Interviewer: The target is a DinB family protein from Sphingobacteriaceae: MKSNPAKWSKKELLGHLIDSAANNHHRFVRARYEDVPTIFYDQNKWNELSHYNEMDPKQLIQFWVNYNKHLAFLMSFLSEDDLKRECKTANEQVYSLEFFCTDYVTHLEHHLHQLVDYD

The starting nanobody, numbered sequentially along its chain, is: QVQLQESGGGLVQAGGSLRLSCTASGRTFDSYVMGWFRQAPGKDREFVAAINWDGSITDNAGSVKGRFTISRDNAKNTVYLQMNSLKPEDTAVYYCAAGDDLGDGIFGPDAYWGQGTQVTVSS

A model of the two together, with the target as the first chain:
Amino acid sequence: MKSNPAKWSKKELLGHLIDSAANNHHRFVRARYEDVPTIFYDQNKWNELSHYNEMDPKQLIQFWVNYNKHLAFLMSFLSEDDLKRECKTANEQVYSLEFFCTDYVTHLEHHLHQLVDYD
Amino acid sequence: QVQLQESGGGLVQAGGSLRLSCTASGRTFDSYVMGWFRQAPGKDREFVAAINWDGSITDNAGSVKGRFTISRDNAKNTVYLQMNSLKPEDTAVYYCAAGDDLGDGIFGPDAYWGQGTQVTVSS
């Protein structure tokens, strides 16, 4: 029986944050040398096909921690000119790297509050 | 899972105003980025406006910038689209959408959709 893709476990929620990091990793690098690259992903398919419920919880947490440290490191090298560079979403909307950095941090903070509230 | 219901559509003369509402039920409303899309007959559905969880970030399509304002009231589980200076070109079915974030969620296949509300702007 298929799992309900609209309802994520705690491990799947943390996995979603890893997937969000991966997609934004592409944005923070590719927008610096490609002209307005189209970067998006299917959140439900990535979560379903990543099998986060089958992962060791300690391994999952450590991966999330290390990946976010790496993204923070990459963001620290974005110049003012880099932040003005743009990416396109699936619906043809164009946003700056500054927008995506803000959106990423806000999205991360939002979901972390959800994870803490469910403990 | 969230269920969305739009209201406030109708017939209005060019230059007029309407306010659309979209009320969410099910999961917590403040967990979603909310948006409005529209689809005119024979055309693809197009983005109109989006607003993040607490309203601190909004975005509008260029064709409606300066005329439409998105807002939300999380206490009422409702997102609004204030449409001013309406033009016949704004005639469409307007859909409310909910997604996980502004960057990917609301623009992707994972978004939740309402049934739509018709807006007709006569000249």

Designer: Every structure and binding effect here comes from computation, not measurement.

Interviewer: Is it true, as my colleague thinks, that W53Y binds more poorly than the starting design?

Designer: No, it is predicted to bind more strongly. In CDR2, Trp53 lies against the target's helical residues Thr106, His107 and His110. Tyrosine keeps Thr106 and His110 but lets go of His107. The smaller ring may fit more comfortably, though the contacts alone don't explain the gain. This design becomes the parent.

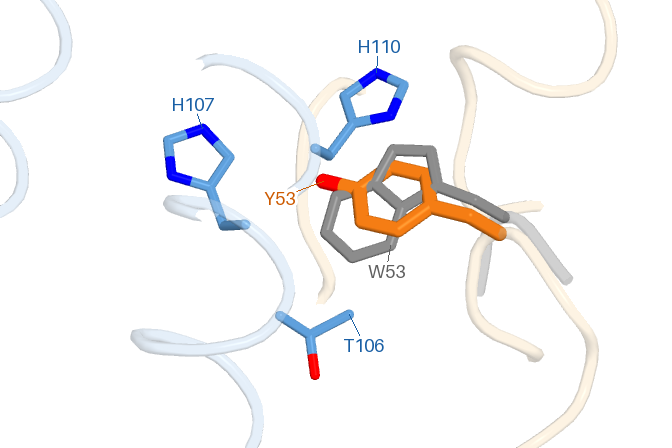
W53Y beside target Thr106, His107 and His110, with the old side chain gray, the new one orange and target residues blue. The close-ups each come from a single predicted structure, whose polar contacts are dashed; some don't hold up in repeat predictions, and the text doesn't count them.

Interviewer: Does D30E+D110Y raise, lower or preserve binding?

Designer: It lowers predicted binding, so the parent stays. Position 30 in CDR1 only grazes target His110 either way. In CDR3, Asp110 hydrogen-bonds to target Asn44, while tyrosine finds no steady partner. The pose shifts, and binder Asp100 loses its bonds to target His16 and His107. Those losses probably outweigh the few new contacts elsewhere.

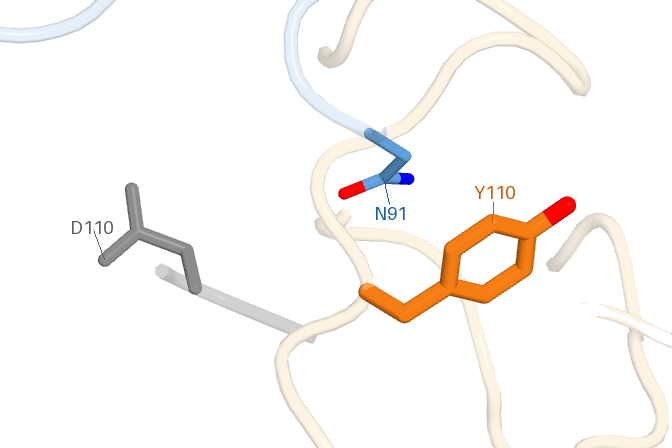
D110Y with target Asn91, the old binder laid onto the new pose.

Interviewer: Is D100E+F107L a poorer binder than the parent?

Designer: Yes, far poorer in the prediction, which finds no reliable placement for it. Both edits disturb CDR3 anchors. Asp100 hydrogen-bonds to target His16, His107 and His111, and Phe107 rests on target Thr89, Asn91, Gln93 and Tyr95. Lengthening the acid or removing the ring could each be responsible.

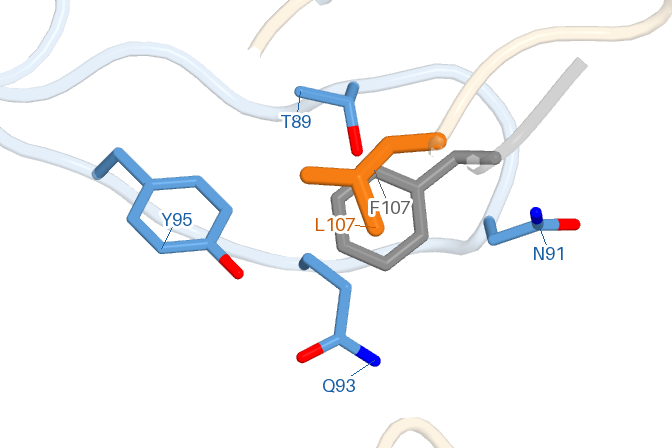
F107L with target Thr89, Asn91, Gln93 and Tyr95.

Interviewer: What is your best estimate for L102R: does it strengthen, weaken or preserve binding?

Designer: It weakens it greatly, by this estimate, again leaving no trustworthy pose. Leu102 in CDR3 leans on target Phe99, and its backbone bonds to target Asp103. That acid might seem to invite arginine, but I infer that a long, charged side chain fits poorly where leucine meets the aromatic ring.

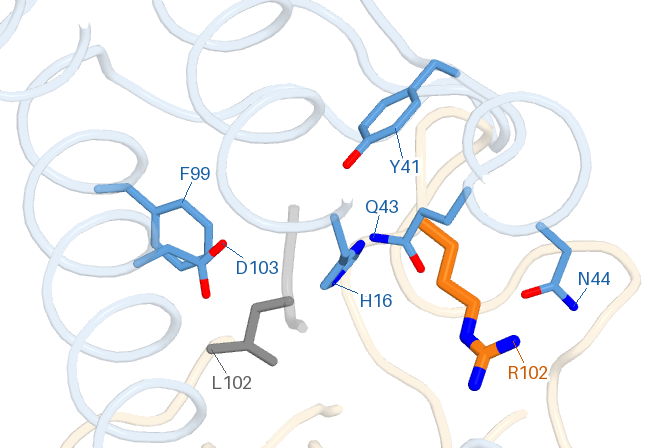
L102R laid onto the parent's pose, near target His16, Phe99 and Asp103.

Interviewer: Would you expect D101S+F107H to help the binder engage the target?

Designer: Yes, I expect it to help greatly. Binder Asp101 sits close to target Asp103, like charge against like. Serine removes that pairing and still touches target His107, though it gives up a hydrogen bond to Gln43. The binder's new His107 keeps phenylalanine's packing and adds hydrogen bonds to target Asn91 and Tyr95. Either change could contribute, and binder Leu102 leaving target Phe99 doesn't cancel the gain. This is the new parent.

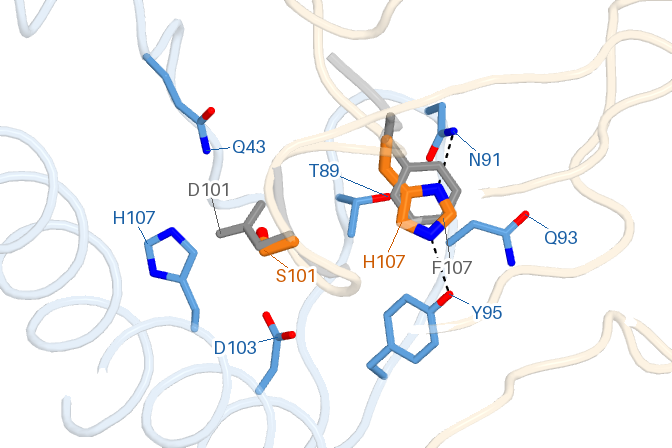
D101S+F107H with target Gln43, Asn91, Tyr95 and Asp103.

Interviewer: With R27K, does the binder become less sticky toward the target?

Designer: No, it is predicted to be about equally sticky. The binder's Arg27, in CDR1, only brushes target Lys7, and lysine makes no lasting contact. Swapping positive residues at the fringe seems to matter little, and the parent stays.

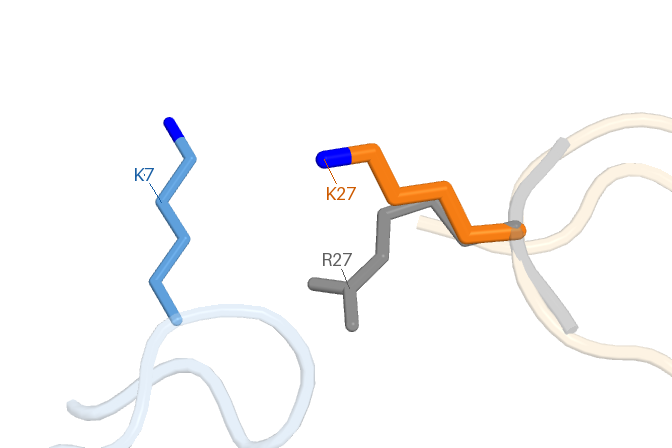
R27K with target Lys7.

Interviewer: My colleague thinks G103L+H107Y binds more poorly than the parent. Is that so?

Designer: Yes, much more poorly, as modelled. Binder Gly103 bonds through its backbone to target Asp103. Leucine loses that bond and instead presses against target Tyr95, Phe99, Phe100 and Asp103. Tyrosine at binder position 107 still bonds to target Tyr95, but loses the Asn91 bond and most of histidine's packing. The added bulk may prevent CDR3 from seating properly.

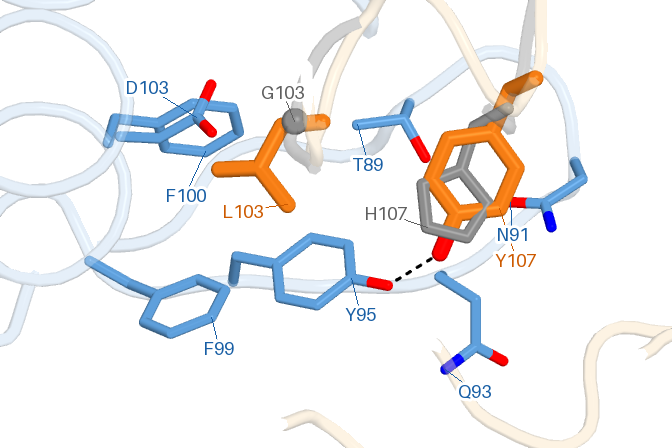
G103L+H107Y with target Asn91, Tyr95, Phe99 and Asp103.

Interviewer: Does D100E alone raise, lower or preserve binding?

Designer: It lowers predicted binding sharply. Of aspartate's bonds to target His16, His107 and His111, glutamate retains only the last, and gains elsewhere don't compensate. The charge is unchanged, so I infer that one extra methylene puts the carboxylate out of register with the histidine cluster.

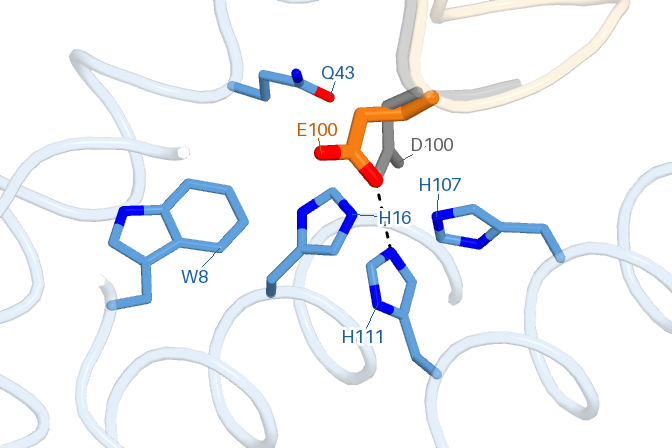
D100E with target His16, His107 and His111.

Interviewer: Is D59E+D100E a poorer binder than the parent?

Designer: Yes, it is computed to be far poorer. Glu100 again holds only His111 among the target's histidines. In CDR2, Asp59 hydrogen-bonds to target Tyr95 and lies against it, whereas glutamate touches Phe99 instead. Since D100E is so costly by itself, the effect of D59E remains unclear.

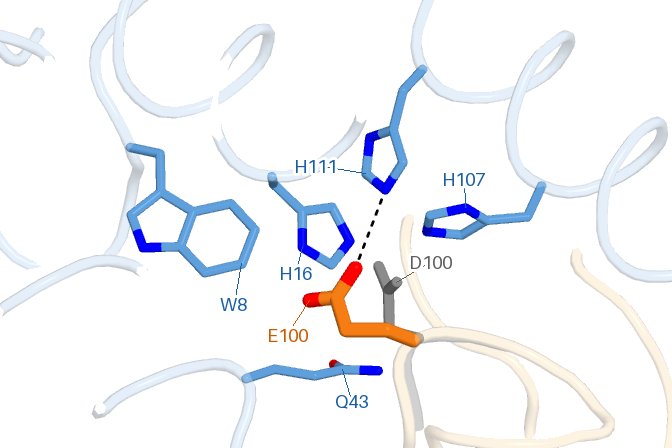
D100E in this double edit, with target His16, Gln43, His107 and His111.

Interviewer: By your best estimate, does S31D+I106L strengthen, weaken or preserve binding?

Designer: It strengthens it, by this estimate. In CDR1, Asp31 keeps serine's hydrogen bond to target Gln114 and backbone bond to His110, and now also packs against that histidine. Binder position 106, in CDR3, has no steady contact before or after. Nearby, though, binder Leu102 regains target Phe99, and binder His107 pairs its backbone with target Asn91. Direct contact and a subtly reshaped loop could both contribute. Both edits carry forward into the new parent.

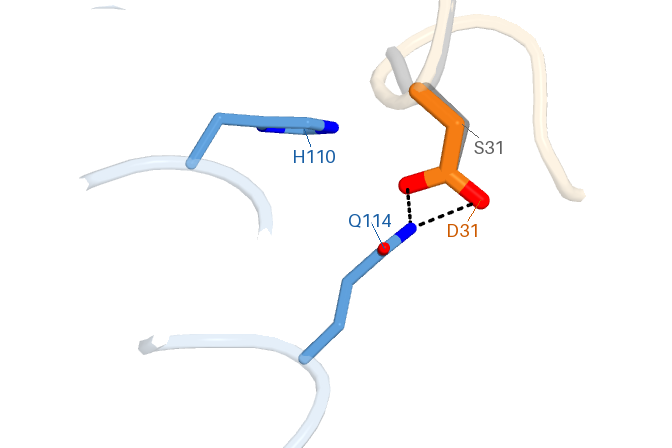
S31D with target His110 and Gln114.

Interviewer: Would you expect D100Y+H107L to help engagement?

Designer: No, I expect it to hinder engagement severely. Tyr100 abandons the target's histidine cluster and rests on its Pro5. Leu107 touches only target Asn91, and its side chain cannot hydrogen-bond. Binder Asp110 also loses a bond to target Asn44. Stripping polar contacts from both anchors probably explains the drop.

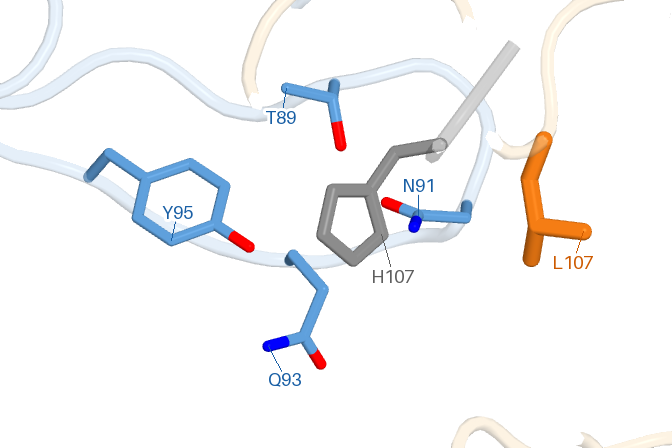
H107L with target Thr89, Asn91, Gln93 and Tyr95.

Interviewer: Does D31N+Y53L make the binder less sticky?

Designer: Yes, far less sticky in the prediction. Asn31 loses the bonds to target His110 and Gln114, merely skimming the histidine. Leu53 keeps target His110 but loses Thr106, and the pose shifts. Both positions grip the same helical face, so losing the charge, the ring or both may loosen it.

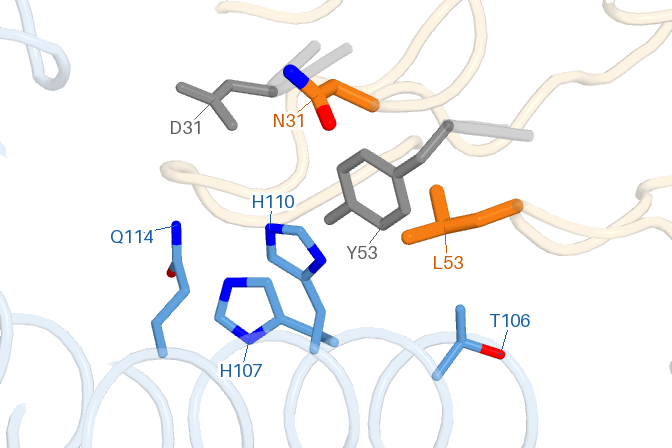
D31N+Y53L with target Thr106, His110 and Gln114.

Interviewer: Is my colleague right that D31S+G105L binds more poorly than the parent?

Designer: Yes, predicted binding is much poorer. Ser31 hardly reaches target His110. In CDR3, Gly105 grazes target Gln43, while leucine grazes Asn91. The pose moves, and binder His107 loses target Thr89 and its backbone pairing with Asn91. Serine bonds well at position 31 in earlier parents, so I suspect the loop needs glycine's flexibility, but the edits aren't separated.

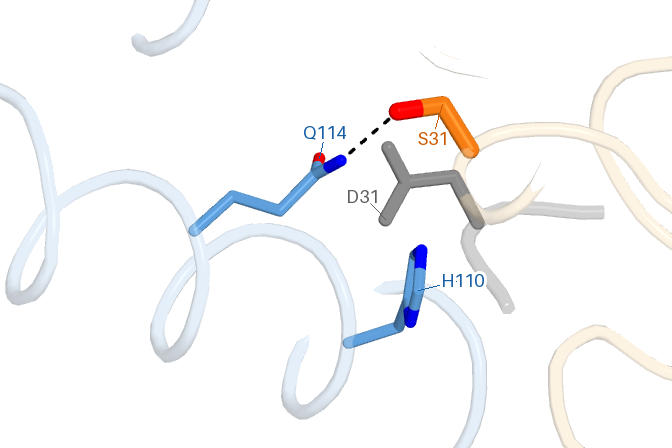
D31S with target His110 and Gln114.

Interviewer: Does D100S+G103F raise, lower or preserve binding?

Designer: It lowers computed binding greatly. Ser100 bonds to target Gln43 instead of the histidines. Phe103 spreads across target Thr89, Tyr95, Phe99, Phe100 and Asp103, but glycine's backbone bond disappears, and binder His107 loses its packing on Thr89 and Tyr95. The new ring may be crowding out an existing anchor.

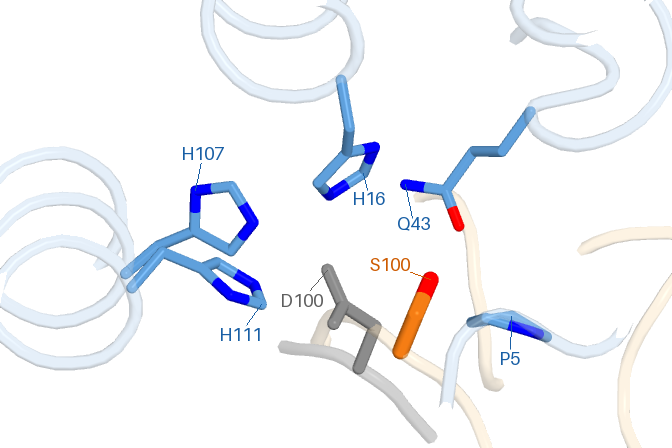
D100S with target His16, Gln43, His107 and His111.

Interviewer: Is H107F a poorer binder than the parent?

Designer: Yes, far poorer, as predicted. Phenylalanine keeps the packing on target Thr89, Asn91, Gln93 and Tyr95, and the backbone pairing, but loses the side-chain hydrogen bonds to Asn91 and Tyr95. Small contacts elsewhere come and go. This reversal isolates histidine's contribution and suggests that its ring nitrogens matter, beyond its flat shape.

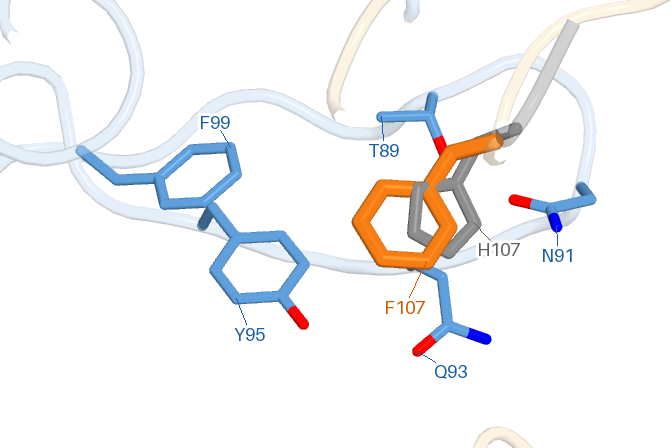
H107F with target Thr89, Asn91, Gln93 and Tyr95.

Interviewer: What is your estimate for L102Y+H107V: stronger, weaker or unchanged?

Designer: Much weaker, by this estimate. Tyr102 keeps leucine's contacts and adds target Tyr95. Val107 bonds through its backbone to target Thr89 and Asn91, but lacks histidine's side-chain bonds. Binder Asp31 also leaves target His110, and binder Asp59 loses its bond to Tyr95. Removing the histidine could suffice, so tyrosine's effect is unresolved.

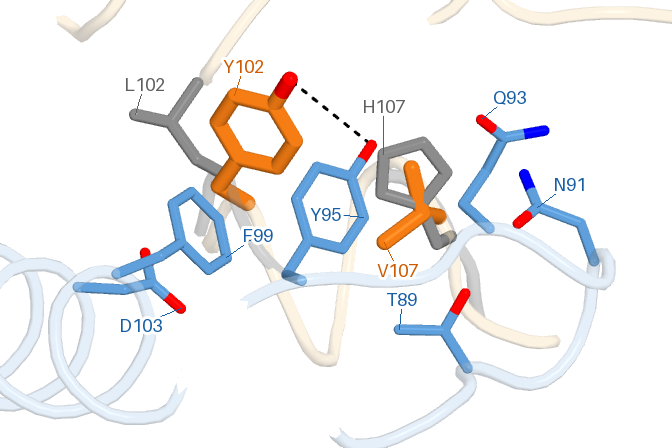
L102Y+H107V with target Thr89, Asn91, Tyr95 and Phe99.

Interviewer: Which design is best overall?

Designer: The one carrying S31D+W53Y+D101S+I106L+F107H. It is predicted to bind far better than the start, with a confidently modelled interface. Its sequence is: QVQLQESGGGLVQAGGSLRLSCTASGRTFDDYVMGWFRQAPGKDREFVAAINYDGSITDNAGSVKGRFTISRDNAKNTVYLQMNSLKPEDTAVYYCAAGDSLGDGLHGPDAYWGQGTQVTVSS

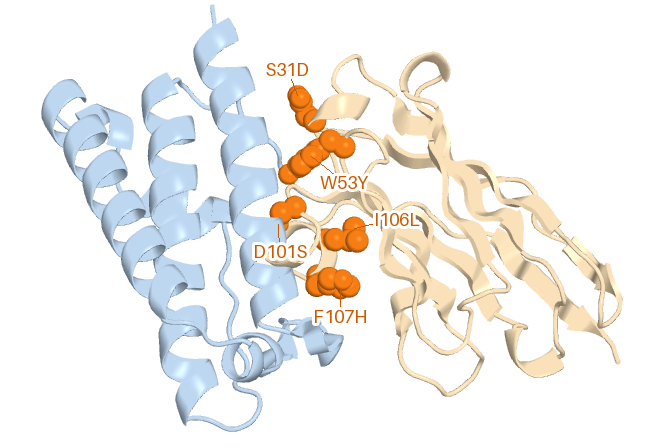
The final complex, with the target pale blue, the binder pale orange and side chains that differ from the start as orange spheres.

Interviewer: What does this target want from a binder?

Designer: The predictions most clearly favor two precise polar anchors in CDR3. Position 100 needs aspartate's short reach into the target's His16, His107 and His111. Position 107 needs histidine, which both packs and hydrogen-bonds at target Asn91 and Tyr95.

Around them, the favored design places Asp31 and Tyr53 against target His110, Leu102 on target Phe99, and neutral Ser101 where aspartate would face another acid. It retains Asp59 at target Tyr95, Asp110 at target Asn44, and an untested salt bridge from Asp104 to target Arg27.

The predictions argue against lengthening Asp100, replacing binder His107 or putting arginine at 102. Less certainly, since those edits come in pairs, they argue against bulk at Gly103 and Gly105. Here, extra packing does not appear to repay the loss of well-placed hydrogen bonds.